Engineer: The target is an (S)-ureidoglycine aminohydrolase cupin domain-containing protein, possibly just one domain of it: MVKFDKKKPTQEELTKLGVKEWGTWTKEVSEFPWEYDSKETFYVLEGEAEIASEGETISFGPGDLVTCYSGLKCTWNVKKPIKKHYRFGD

The starting nanobody, numbered sequentially along its chain, is: EVQLVESGGGLVQPGGSLRLSCAASGFTVSSYTIAWFRQAPGKEREGVSGITIILGDIYYADSVKGRFTISSDNAKNTVYLQMNSLRPEDTAVYYCARLYGLASQDLRVVDVKYWGKGTLVTVSS

In silico complex, binder last:
Amino acid sequence: MVKFDKKKPTQEELTKLGVKEWGTWTKEVSEFPWEYDSKETFYVLEGEAEIASEGETISFGPGDLVTCYSGLKCTWNVKKPIKKHYRFGD
Amino acid sequence: EVQLVESGGGLVQPGGSLRLSCAASGFTVSSYTIAWFRQAPGKEREGVSGITIILGDIYYADSVKGRFTISSDNAKNTVYLQMNSLRPEDTAVYYCARLYGLASQDLRVVDVKYWGKGTLVTVSS
Repeated sequence: MVKFDKKKPTQEELTKLGVKEWGTWTKEVSEFPWEYDSKETFYVLEGEAEIASEGETISFGPGDLVTCYSGLKCTWNVKKPIKKHYRFGD
Repeated sequence: EVQLVESGGGLVQPGGSLRLSCAASGFTVSSYTIAWFRQAPGKEREGVSGITIILGDIYYADSVKGRFTISSDNAKNTVYLQMNSLRPEDTAVYYCARLYGLASQDLRVVDVKYWGKGTLVTVSS
């Protein structure tokens, strides 16, 4: 029942993933429900946020690579205006 | 099954208006990013406008800002694109799209999960 996870990737990992070519998303301080019907992987450039689901919470900020798996129903809580590179799919 | 059905295209004179509709089934429009893309003859498909109702986010491409308005009627599960002050360069097939996740700000073709079949808009004097 793993719905999300995070890690601190190396620069070599970021280059192999092609993170610089991913999309870019920003969001101001806010709280909103969200449901993933596809996997998202994102790398945080700025800001701070949390994702909470079924009593579990992860927090993330700059330098974190986060994966949210398909089927995740959660609440996003953006604590500081966030900027991230993202991609969808396997 | 997810379906997106566009309607409202047609022939209009420069300066005219059209309203496009995207009737969705198989999901609730308010919970996803719904966007309009267009493809002019000989050009790449490009993002026009997107809305993520649950986030309160709306996006417009610079070329249409101030002329086009995206909106929704959640009771009808339908998203609209009101196109005013139409120009010949707005001529294209317009596609409704549902994007993956939280991708509304970029409106990239690679972020589209489901496409509609498109509706043709021709702006000609």

Analyst: Every structure here, and every gain, loss or lack of change, is computed rather than measured.

Engineer: What does Y32F/D57V/R98A/D106N do to the starting design?

Analyst: It is predicted to be strongly deleterious, and the variant has no reliable pose. It removes salt bridges from binder Asp57 (CDR2) to target Lys27 and from binder Arg98 (CDR3) to target Asp37. Binder Tyr32 and Asp106 had little contact, so the lost charge pairs are the likelier cause.

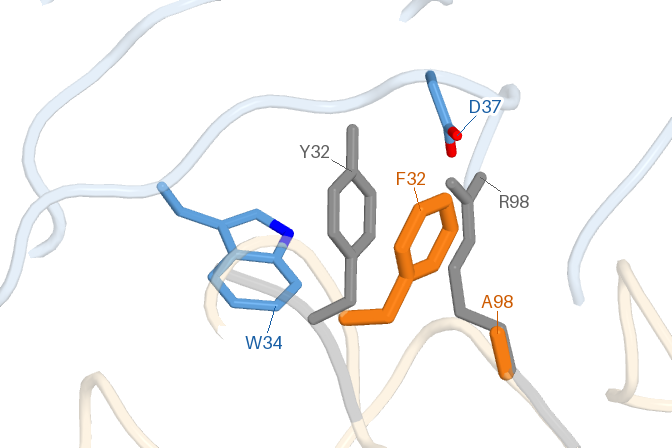
Y32F and R98A, laid onto the earlier pose near target Trp34 and Asp37, with old side chains gray, new ones orange and target residues blue. The close-ups each come from a single predicted structure, whose polar contacts are dashed; the text counts only contacts that most of the models share.

Engineer: How about D57Y/L102V?

Analyst: Predicted binding is weaker, so the start remains the incumbent. Binder Tyr57 rests against target Lys27 but cannot pair with its charge, and binder Leu55 loses its backbone hydrogen bond to that lysine. In CDR3, Leu102 lay among target Trp25, Phe32, Trp34 and Trp76. The shorter valine leaves Phe32 and Trp76 for Tyr36, Glu40 and Phe88. Either substitution could be responsible.

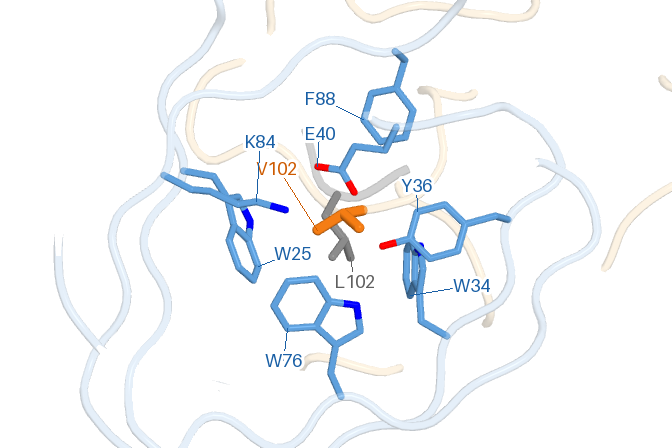
L102V among target Trp25, Trp34, Tyr36, Glu40, Trp76 and Phe88.

Engineer: And D106S by itself?

Analyst: That is predicted to be neutral and is not kept. Neither aspartate nor serine at this CDR3 position holds a steady contact with the target, which fits the lack of effect.

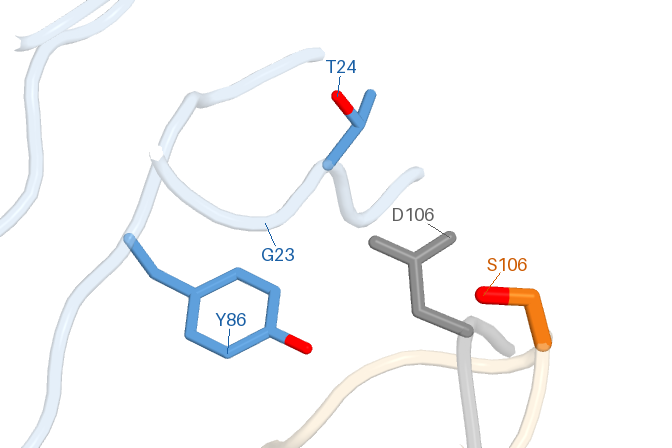
D106S with target Gly23, Thr24 and Tyr86.

Engineer: What happens with L102I/D106Y/R108G/D111N?

Analyst: Predicted binding is much weaker. Binder Ile102 misses target Trp76, and Gly108 gives up the arginine's packing on target Gly23. Binder Asp111 hydrogen-bonded to target Tyr86, which Asn111 and Tyr106 only graze. An amide accepts hydrogen bonds less strongly than a carboxylate, but several CDR3 contacts go together here and I cannot single one out.

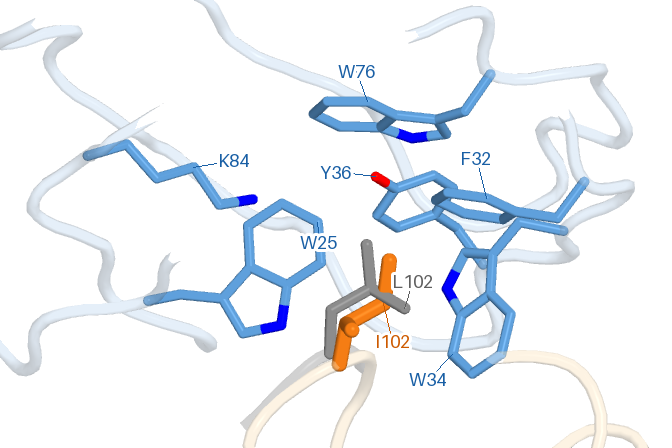
L102I with target Trp25, Phe32, Trp34 and Trp76.

Engineer: What about R98S/D106W/D111E/K113R?

Analyst: The set is predicted to be severely damaging, leaving no dependable pose. Binder Ser98 cannot form the salt bridge to target Asp37. Glu111 and Arg113 keep their charges but lengthen the binder side chains that met target Tyr86, Asp37 and Ser38, while Trp106 adds bulk. Losing Arg98 is again a suspect.

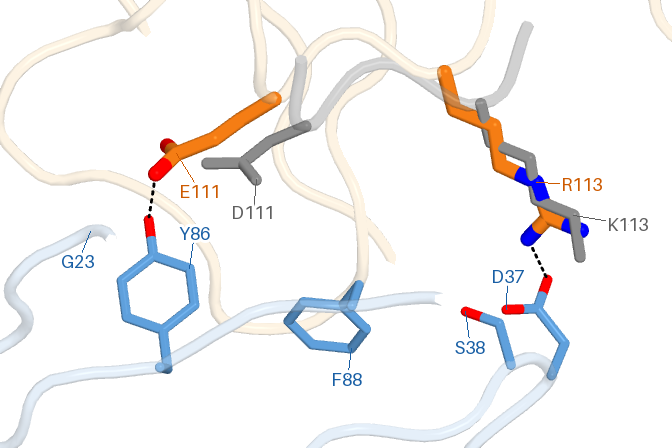
K113R and D111E with target Asp37, Ser38 and Tyr86.

Engineer: And Y32G/L55Q/D57I/R98S?

Analyst: This is predicted to be highly deleterious too, with no trustworthy placement on the target. The binder again lacks the charges that paired with target Lys27 and Asp37. It also loses the leucine that lay against target Phe32, and glycine may loosen CDR1.

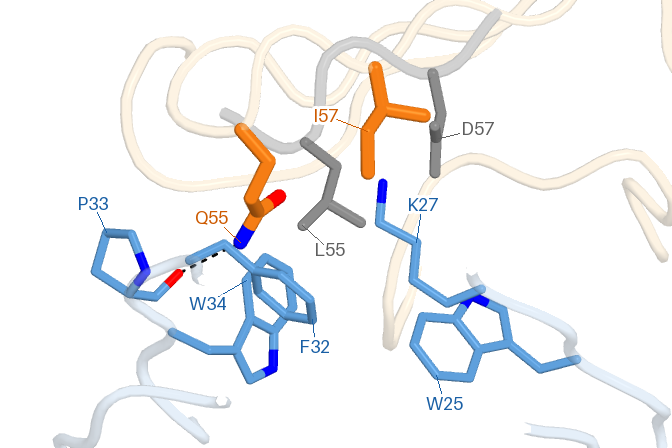
L55Q and D57I near target Lys27, Phe32 and Trp34.

Engineer: Where does S31V/D57E/L102F/D106R land?

Analyst: It is predicted to be tolerated, without displacing the incumbent. Binder Glu57 preserves the salt bridge to target Lys27, and Phe102 meets the same aromatic residues as leucine. In CDR1, Val31 lies against target Trp34 and Glu35, where serine only brushed Trp34. Binder Arg106 makes no lasting contact. The main interactions survive, which may explain the tolerance.

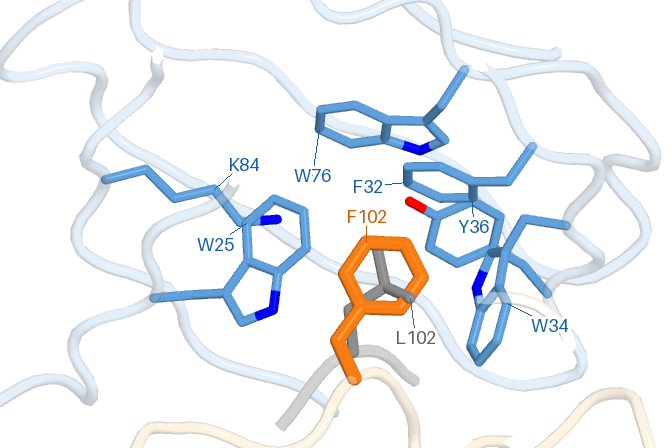
L102F among target Trp25, Phe32, Trp34 and Trp76.

Engineer: What does K113R do alone?

Analyst: Predicted binding is essentially unchanged, and the lysine stays. At this CDR3 position, arginine retains the salt bridge to target Asp37 and the hydrogen bond to its backbone, but drops the bond to target Ser38. That suggests the Ser38 bond is dispensable.

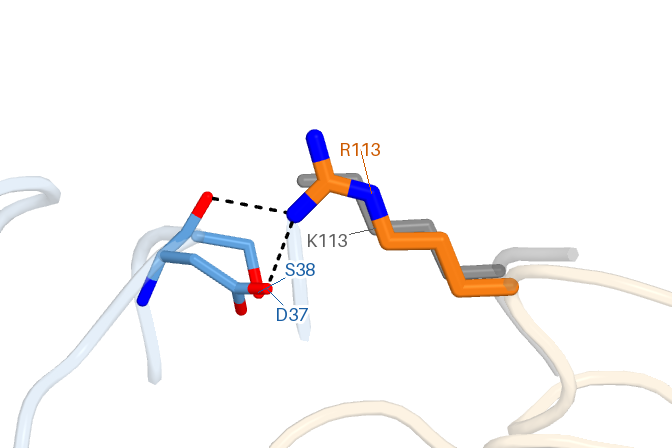
K113R beside target Asp37 and Ser38.

Engineer: How does Y100K compare?

Analyst: It is predicted to be beneficial and becomes the incumbent. In CDR3, lysine packs against target Ser38 and Phe88 as tyrosine did, so the binder needs no ring here. Binder Leu55 gains packing on target Lys27 and Trp34, and Asp57 on Lys27. A flexible side chain may let the binder settle better, though the local contacts do not explain the gain.

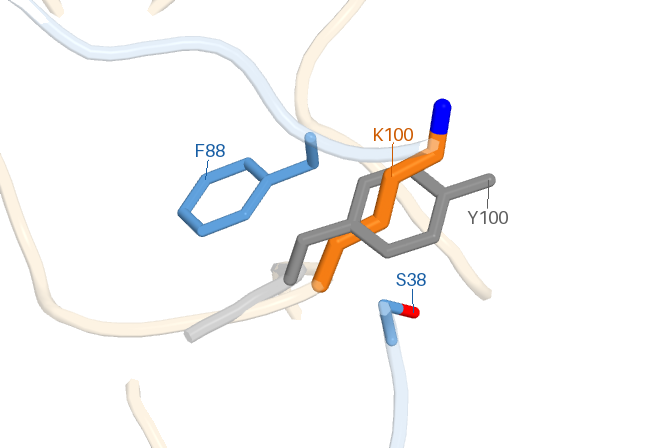
Y100K against target Ser38 and Phe88.

Engineer: What comes of adding Y59D/L102Q?

Analyst: Predicted binding is stronger, and both substitutions carry forward. Position 59 in binder CDR2 has no steady contact before or after. Binder Gln102 keeps target Trp25 and Trp34 but leaves Phe32, while Ala103 gains Trp25 and Asp111 loses target Phe88. Glutamine can lie against rings while offering a polar tip, which may suit this site, but neither substitution is isolated.

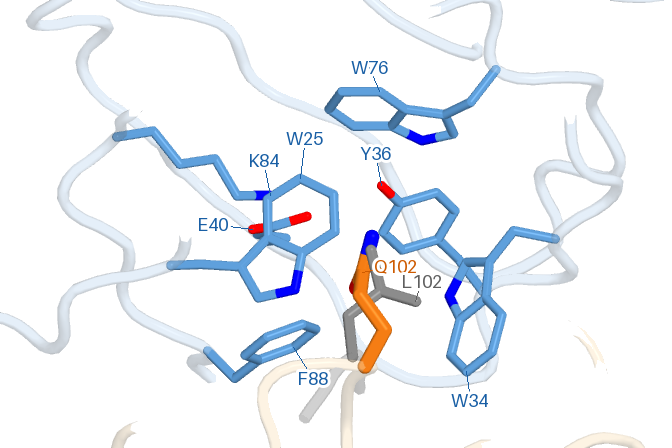
L102Q with target Trp25, Trp34, Trp76 and Lys84.

Engineer: And D106N on that background?

Analyst: It is predicted to be deleterious, so the aspartate stays. In this incumbent, binder Asp106 hydrogen-bonds to the backbone of target Thr24 and, through its own backbone, to Tyr86. Asparagine keeps the Thr24 bond and only packs on Tyr86 and Gly23. Binder Asp57, Arg108 and Asp111 also lose packing. Serine was tolerated earlier, so I suspect a shift in this particular loop arrangement rather than a general need for charge.

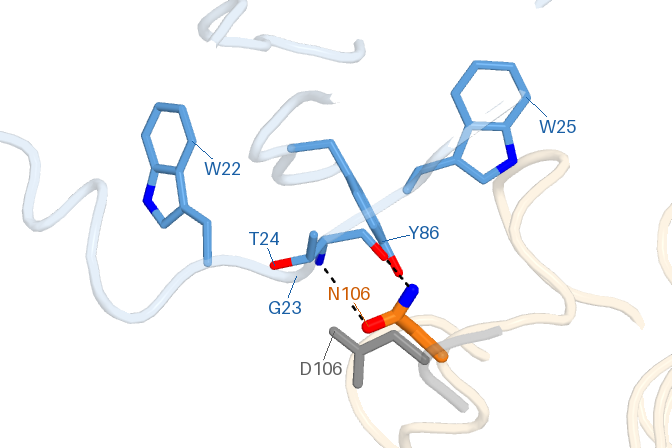
D106N near target Gly23, Thr24 and Tyr86.

Engineer: What is the effect of V29N/S31I/L55A/S104T?

Analyst: The combination is predicted to be advantageous and is the new incumbent. In CDR1, Asn29 hydrogen-bonds to the backbone of target Glu35 and packs on Asp37, where valine had no steady contact. Ile31 covers target Pro33, Trp34 and Glu35, and binder Ser30 gains hydrogen bonds to Glu35. Binder Gln102 reaches target Trp76, while Thr104 stays unengaged.

In CDR2, Ala55 surrenders the leucine's backbone bond to target Lys27 and nearly all its packing. CDR1's new hold plausibly outweighs that, though no single substitution can take the credit.

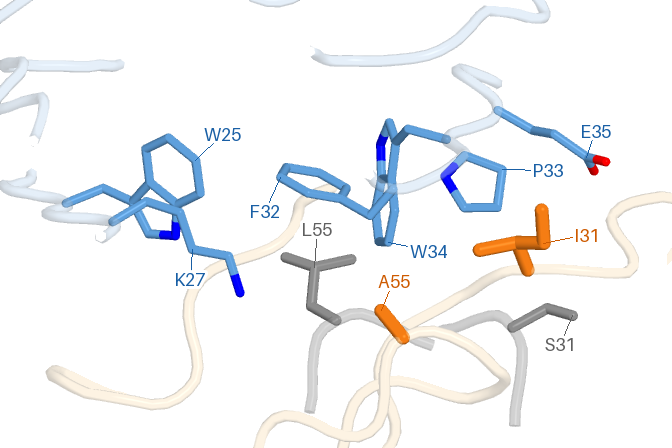
L55A and S31I with target Lys27, Phe32, Pro33, Trp34 and Glu35.

Engineer: What about T28V/Q105F?

Analyst: The pair is predicted to be neutral and is not adopted. Binder Thr28 only skimmed target Glu35, and valine makes no steady contact. In CDR3, Phe105 trades glutamine's hydrogen bond to the target Thr26 backbone for packing on Trp25 and Thr26. Binder Gln102 gains target Phe32 but loses a hydrogen bond to Lys84, and Ser30 loses one to Glu35. The added packing may offset these polar losses.

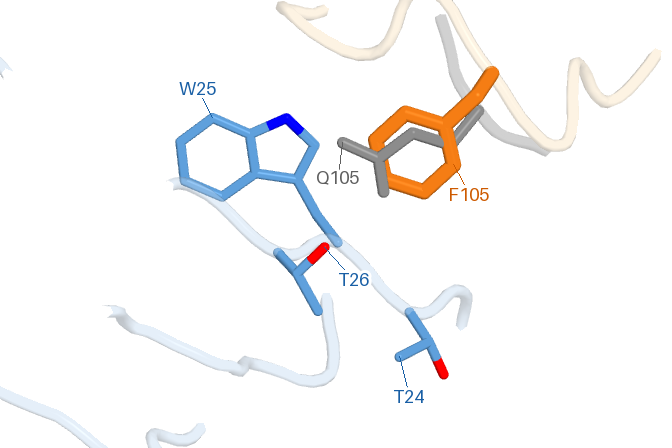
Q105F beside target Trp25 and Thr26.

Engineer: How does G101V/D106S fare?

Analyst: Predicted binding is far weaker. Gly101 in binder CDR3 lightly touched target Trp34 and Phe88. Valine presses on target Tyr86 and Phe88, and neighbouring Gln102 loses target Trp76 and Lys84. Binder Ser106 only grazes the target and was neutral in an earlier background, so valine is the likelier cause.

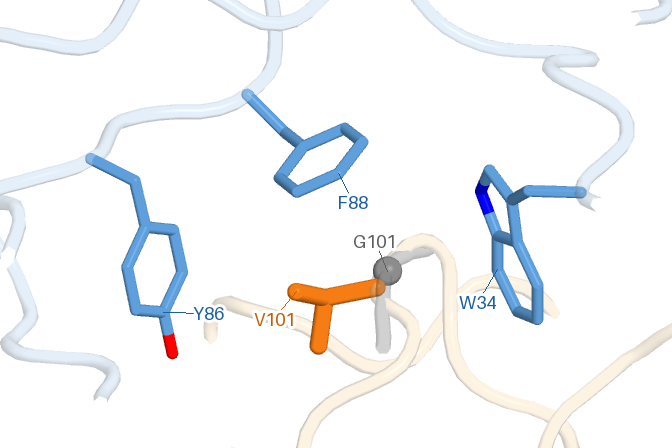
G101V with target Trp34, Tyr86 and Phe88.

Engineer: And R98L/G101Y?

Analyst: That step is predicted to be very damaging, and no convincing pose emerges. Binder Leu98 cannot pair with target Asp37, and tyrosine puts a large ring where glycine had no side chain. Either might be enough.

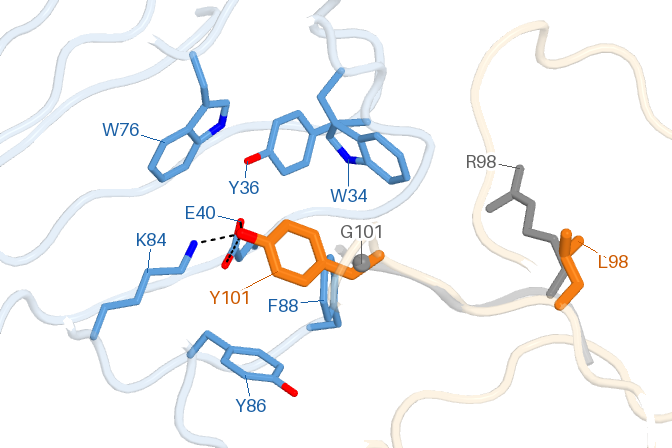
G101Y and R98L with target Trp34, Tyr36, Tyr86 and Phe88.

Engineer: What does G101R do by itself?

Analyst: It is predicted to be strongly deleterious. Binder Arg101 hydrogen-bonds to target Tyr86 and packs on it and Phe88, yet Gln102 loses target Trp25, Trp76 and Lys84, gaining only Phe32. Since every variant replacing Gly101 fares badly, I infer that its small size or backbone freedom lets the loop seat residue 102.

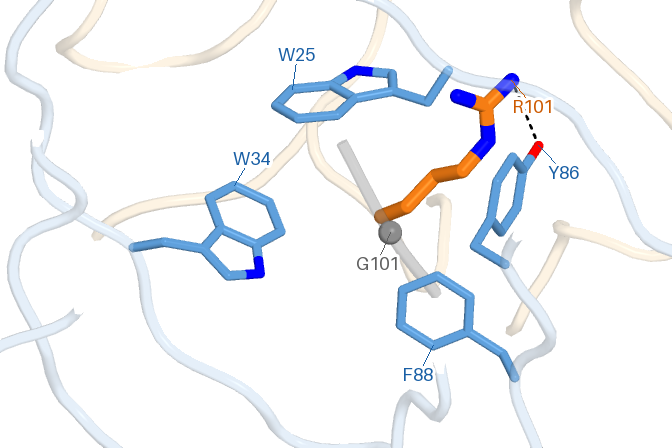
G101R with target Trp25, Trp34, Tyr86 and Phe88.

Engineer: Which design is best overall?

Analyst: The one carrying V29N/S31I/Y59D/L55A/Y100K/L102Q/S104T. Its predicted binding is much stronger than the start's, and its modelled interface is confident. The sequence is: EVQLVESGGGLVQPGGSLRLSCAASGFTNSIYTIAWFRQAPGKEREGVSGITIIAGDIDYADSVKGRFTISSDNAKNTVYLQMNSLRPEDTAVYYCARLKGQATQDLRVVDVKYWGKGTLVTVSS

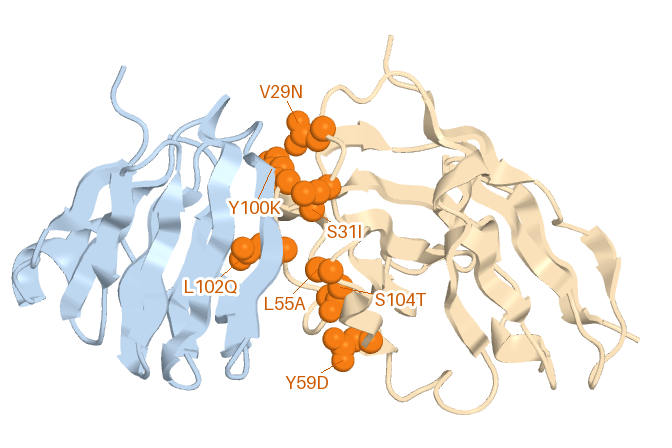
The whole final complex, with the target pale blue, the binder pale orange and side chains that differ from the start as orange spheres.

Engineer: So what does this target want from a binder?

Analyst: The predictions favor a CDR3 that fits the target's aromatic surface. That means glycine at binder 101, Gln102 against target Trp25, Trp34 and Trp76, and Ala103 against Trp25 and Tyr86. Leucine and phenylalanine also fit at 102, whereas the beta-branched valine and isoleucine appear only in poorer combinations.

Around that core, they favor complementary charges: an acid at binder 57 for target Lys27, Arg98 and a base at 113 for target Asp37, and Asp111 bonding to target Tyr86. Lysine does better than tyrosine at binder 100. In CDR1, polar Asn29 and Ser30 with hydrophobic Ile31 hold the target from Pro33 to Asp37.

The predictions argue against a side chain at binder 101 and against Asn106 in the later background. They also discourage removing Arg98 or the charge at 57, although neither was changed alone. Extra contacts are not favored when they unseat residue 102.